The target was the bacterial ribonuclease VapC.

Target sequence: MRAVLDVNVLVSALLSRGGTPAQIVSSWLTGEFELVVSEALIAELERALEYPKVRTRIPAEDAAAYVELLREGAVAAADPPMPPRRSPDPGDDYLLALAEAQKAVLVTGDQHLLELVARFPIRTPRAFLEGLQGPSAE

Starting binder sequence: MTAFKEFVKLVKKTKDPEELVKILKRFLKKFGGKRIYIIFFEIELERLAERGEISEEVFEALEDLLDEFLEELEEENQ

Co-folded model of the target and the binder:
Amino acid sequence: MRAVLDVNVLVSALLSRGGTPAQIVSSWLTGEFELVVSEALIAELERALEYPKVRTRIPAEDAAAYVELLREGAVAAADPPMPPRRSPDPGDDYLLALAEAQKAVLVTGDQHLLELVARFPIRTPRAFLEGLQGPSAE
Amino acid sequence: MTAFKEFVKLVKKTKDPEELVKILKRFLKKFGGKRIYIIFFEIELERLAERGEISEEVFEALEDLLDEFLEELEEENQ
């Protein structure tokens, strides 16, 4: 199974170590699913990790190591040039395009993206994690 | 396969406490300078214990070793 994690899920994994996002990233590290990243996603993650509120909780050294971990361990894919569907936040359209091109589930807590679940394979972090832990799914 | 995945596999297969100590020390020697790996290893140990894939005794022993390792790292940097 392939998944794209939105940037807030990736950041939350470091901010709340007992939370669902942290467990999802740990599941990736143990090989329970394939994580897909792209240059646009990594660039947005790098910007998010530099925000002052995030930097007070995640030191630059840890942020850099996390980005390196993602670059080395995840499946690197090209960003498609045109998103297949617009969300109300156009900054998120690249995630939909990436997930569709890679036949991946998009994992997000963003309600705007979740409203598109009828057209795209989108799951909340909790629903995605439960899907990994529950049935013997491939 | 990542080296993290390989260490988790070894922890799940090993029931001998002395062997588990050696496995953890190898992991920490290779990755202990990057705190991010220790963070996610602790998260995974908790998940394995909750799933019953390692015993509570193994979980507590490994957690104690991680804590000792982190204390040693802080002392070396003083």

All structures were predicted, and effects on binding were computed from the modelled interfaces rather than measured.

## Round 1: position 35

Mutation of the binder from R to S at position 35 was predicted to weaken binding. R35, in helix 3, had formed a salt bridge with target D62, which a short, neutral serine could not reproduce. Its loss was a likely cause, although the variant could not be placed reliably on the target.

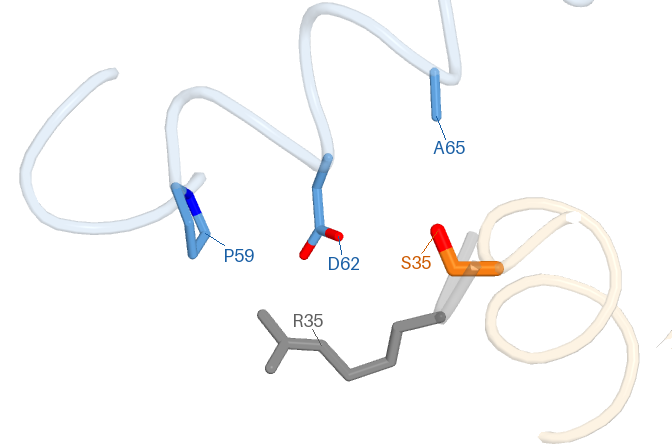
R to S at position 35 near target P59, D62 and A65, with the old side chain in gray, the new one in orange and target residues in blue. The close-ups each come from a single predicted structure, whose polar contacts are dashed; the text goes by what most predictions agree on, which may be fewer bonds.

## Round 2: positions 37 and 51

A variant combining Y to W at position 37 with R to I at position 51 scored below the starting design. In binder helix 3, Y37 had rested against target L69, and R51 had formed a salt bridge with target E32. The larger ring or the lost charge could have been responsible, but the new complex was uncertain and neither mutation was tested alone.

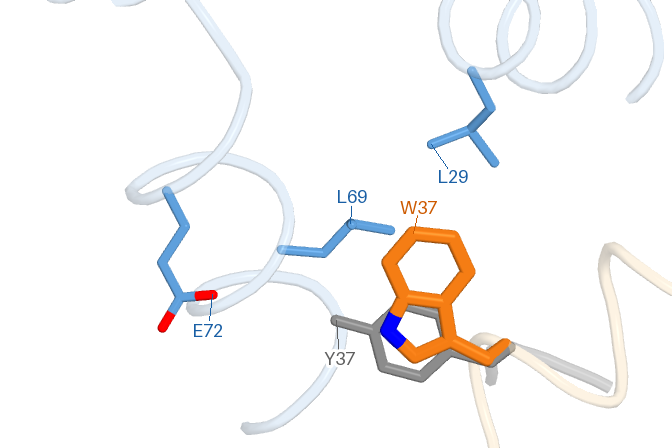
Y to W at position 37, with target L29, L69 and E72.

## Round 3: positions 35 and 39

Together, R to V at position 35 and I to Q at position 39 were disfavored by the calculation. The pair removed the charge facing target D62 and made polar a helix 3 side chain that had lain against target R17. Either may have mattered, and the model was too uncertain to assign new contacts.

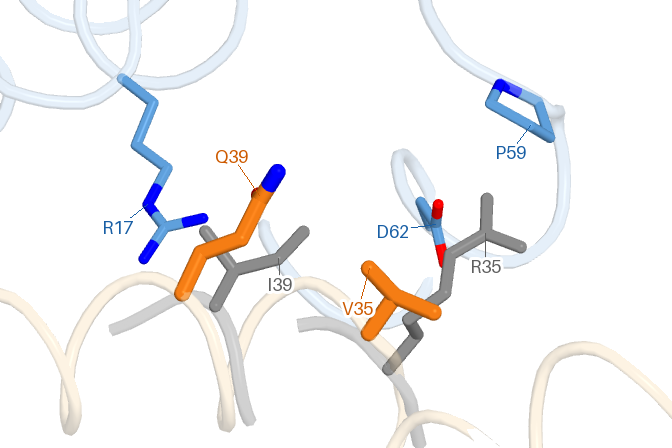
R to V at position 35 and I to Q at position 39, with target R17, P59 and D62.

## Round 4: position 39

With I to A at position 39, predicted affinity decreased. No dependable binding arrangement emerged, but alanine was probably too small to replace the isoleucine against target R17, whose long side chain offers nonpolar surface as well as charge.

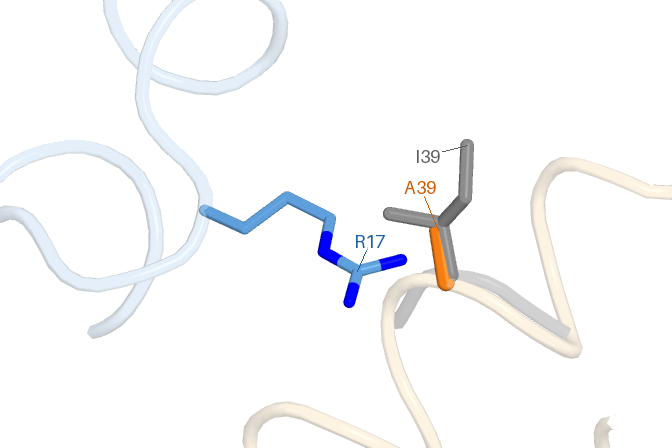
I to A at position 39, beside target R17.

## Round 5: position 44

The mutation E to D at position 44 was predicted to impair binding, so the starting sequence remained the working design. E44, in binder helix 3, had hydrogen-bonded to target S26 and touched T30, despite the like charge of target E32 nearby. Since aspartate kept the charge, its shorter reach was the more plausible cause, though the variant's placement was unresolved.

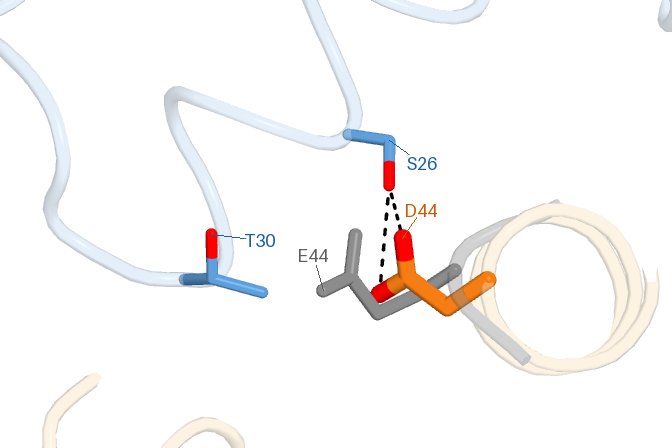
E to D at position 44, with target S26 and T30.

## Round 6: position 43

A change from I to V at position 43 was predicted to strengthen binding and entered the working design. The isoleucine, in helix 3, had contacted target R17 and A22, whereas valine met A22, Q23 and S26. The smaller branched side chain may have let the binder settle more closely against this target helix.

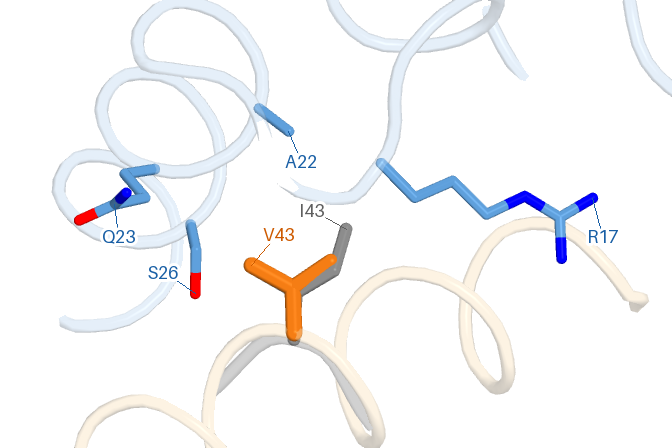
I to V at position 43, with target R17, A22, Q23 and S26.

## Round 7: position 5

The mutation K to Q at position 5 left predicted affinity essentially unchanged and was not retained. Both side chains reached target T30 from binder helix 1, suggesting that this contact did not require a positive charge. Binder M1 lost its contacts with target W28 and L29 at no evident net cost.

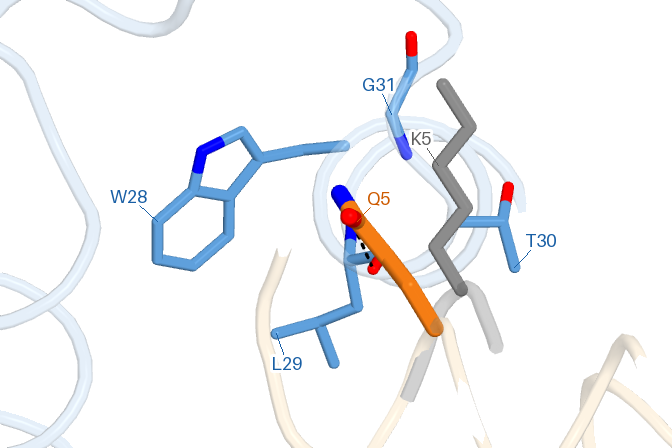
K to Q at position 5, with target W28, L29, T30 and G31.

## Round 8: position 40

The variant with F to N at position 40 scored far below the working design. From helix 3, the phenylalanine had occupied a hydrophobic patch formed by target A13, L14, A22, V25, L29 and Y66. A small polar amide presumably could not fill this site, and the prediction no longer gave a well-defined complex.

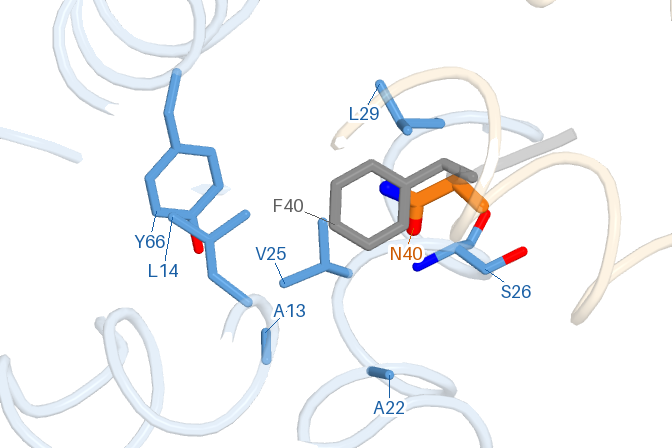
F to N at position 40, among target residues including L14, V25, L29 and Y66.

## Round 9: position 63

The mutation E to M at position 63 was favored by the calculation and was carried forward. Neither side chain, in binder helix 4, contacted the target consistently. Binder R47 gained packing against target S27, but the contacts did not reveal how the mutation helped.

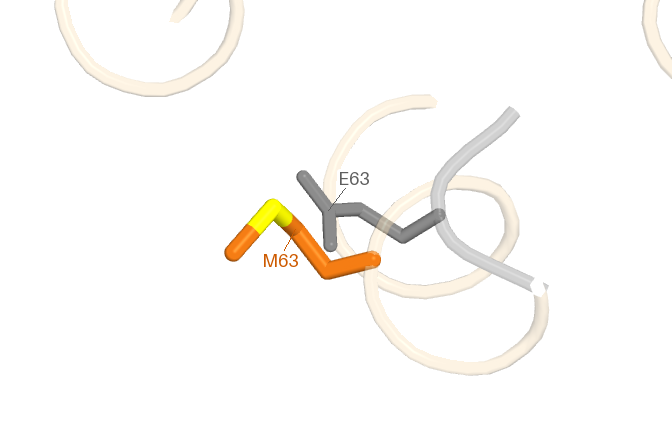
E to M at position 63, with no target residue near enough to be shown.

## Round 10: position 39

With I to F at position 39, the binder scored about level with the working design, which was left unchanged. The ring kept the contact with target R17 and extended to A13 and L14, while binder E46 gained packing and a salt bridge with R17. Binder E44 also no longer lay near the like charge of target E32. These gains may have been offset by lost packing of binder V8 and R47 against target T30 and S27, respectively.

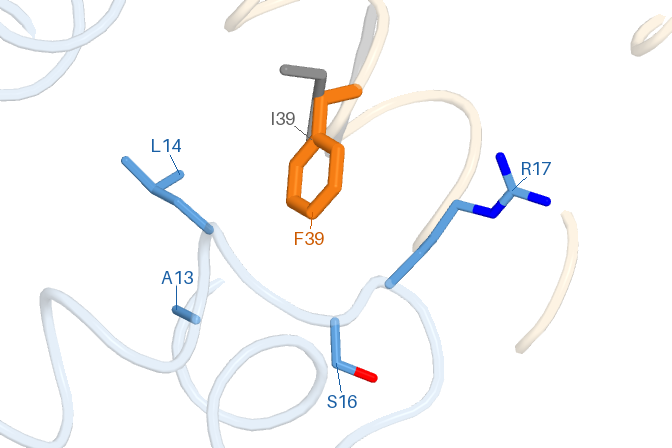
I to F at position 39, with target A13, L14, S16 and R17.

## Round 11: position 43

On mutation from V to F at position 43, predicted affinity decreased sharply. Valine had fitted among target R17, A22 and S26, whereas the variant had no reliable placement. Together with the earlier preference for valine over isoleucine, this suggested a space too tight for an aromatic ring.

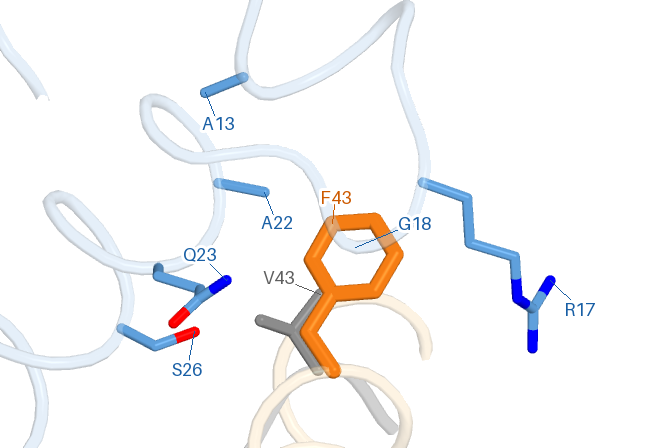
V to F at position 43, among target residues including R17, A22, Q23 and S26.

## Round 12: positions 5, 39 and 42

The combination of K to E at position 5, I to F at position 39 and E to M at position 42 was predicted to improve binding and became the working design. Binder E5 preserved the contact with target T30, and F39 again reached target A13, L14 and R17. In helix 3, M42 lay against target R17, where the glutamate had made no persistent contact, and binder E46 again gained packing and a salt bridge with that arginine.

Fuller enclosure of target R17 was one plausible explanation. Since F39 alone had been neutral, the gain apparently required at least one of the other mutations, but their contributions were not separated.

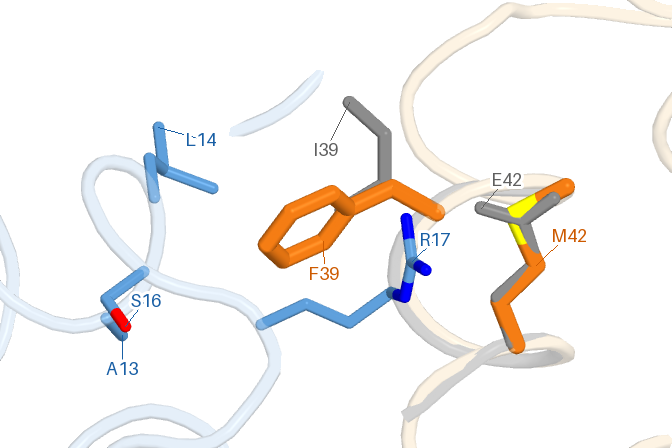
I to F at position 39 and E to M at position 42, with target A13, L14, S16 and R17.

## Round 13: position 44

Changing E to Q at position 44 made little difference to predicted binding, and E44 was kept. Glutamine still touched target T30 and removed the like charge near target E32. It lost the hydrogen bond to target S26, but binder R47 formed one instead. Alongside the aspartate result, this suggested that length mattered more than charge here.

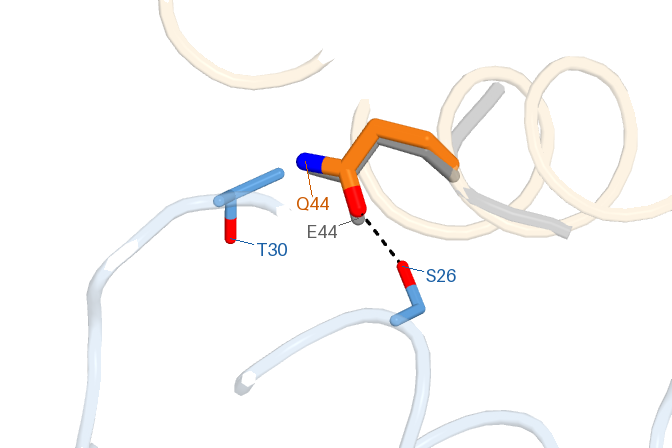
E to Q at position 44, with target S26 and T30.

## Round 14: position 35

The mutation R to N at position 35 was disfavored by the calculation. Arginine had provided both packing and a salt bridge with target D62, which asparagine only grazed. As with the serine and valine variants, the result was consistent with a need for a long, positively charged side chain.

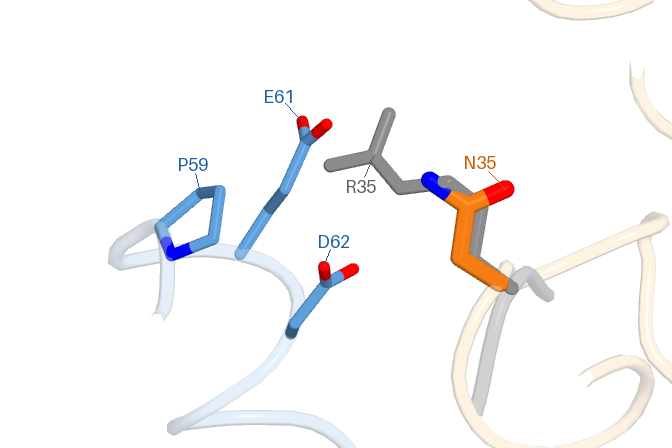
R to N at position 35, with target P59, E61 and D62.

## Round 15: positions 30 and 46

With K to R at position 30 and E to D at position 46, predicted affinity increased, and both mutations were retained. Binder position 30, in helix 2, had no consistent target contact before or after. In helix 3, D46 kept the salt bridge to target R17 without the glutamate's packing, while elsewhere binder F4 gained contact with target L69. These changes did not clearly explain the gain, and neither mutation could be credited alone.

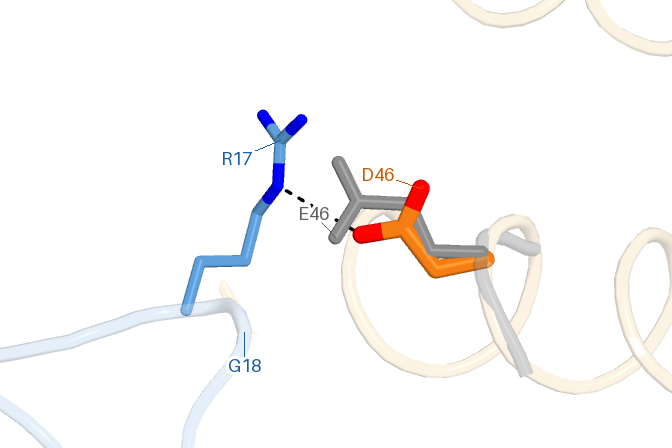
E to D at position 46, with target R17 and G18.

## Round 16: position 40

The mutation F to I at position 40 was predicted to weaken binding greatly. Phenylalanine had contacted target L14, V25, L29 and Y66, of which isoleucine reached only L29. Binder F4 also lost target L69, although binder F39 gained target S16. Hydrophobicity alone thus appeared insufficient without the size and shape of the ring.

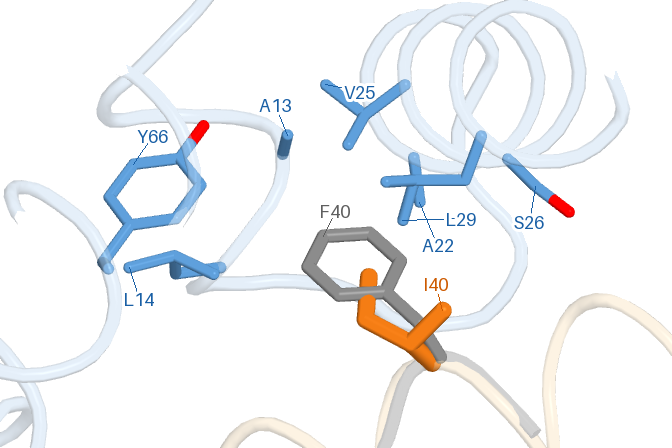
F to I at position 40, among target residues including L14, V25, L29 and Y66.

## The resulting design and the preferences of VapC

The best design came from round 15 and scored far above the start, with a confidently predicted interface. Its new residues were E5, R30, F39, M42, V43, D46 and M63.

Final binder sequence: MTAFEEFVKLVKKTKDPEELVKILKRFLKRFGGKRIYIFFFMVELDRLAERGEISEEVFEALMDLLDEFLEELEEENQ

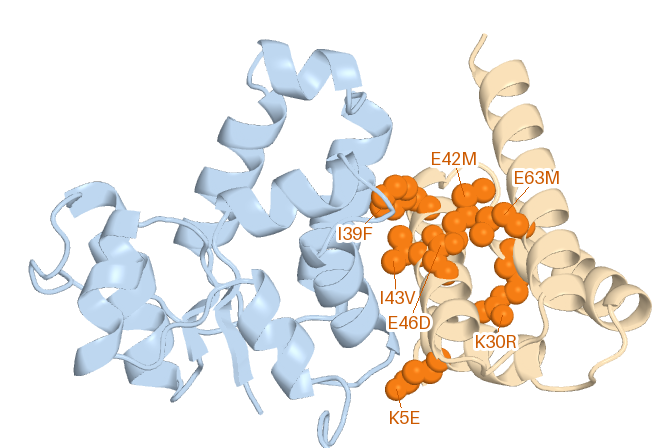
The final complex, with the target in pale blue, the binder in pale orange and side chains differing from the start as orange spheres.

The predictions favored an interface carried mainly by binder helix 3. At its center, an aromatic F40 covered target L14, V25, L29 and Y66, flanked by hydrophobic I36 against target L14, A65 and Y66, and by a compact V43 near target A22. Binder F39, M42 and D46 surrounded target R17 with nonpolar surface and an opposite charge, although no individual benefit was established for them.

On either side, binder R35 and R47 paired with target D62 and E32, respectively, while a long polar side chain, E or Q, suited position 44. Near the binder's N-terminus, T2 hydrogen-bonded to the backbone of target L29, F4 met target L29 and L69, and E5 touched target T30.

The calculations argued most strongly against replacing the ring at binder position 40 with a smaller side chain or introducing one at position 43. They also disfavored short neutral residues at position 35, alanine at 39, aspartate at 44, and W37 combined with I51.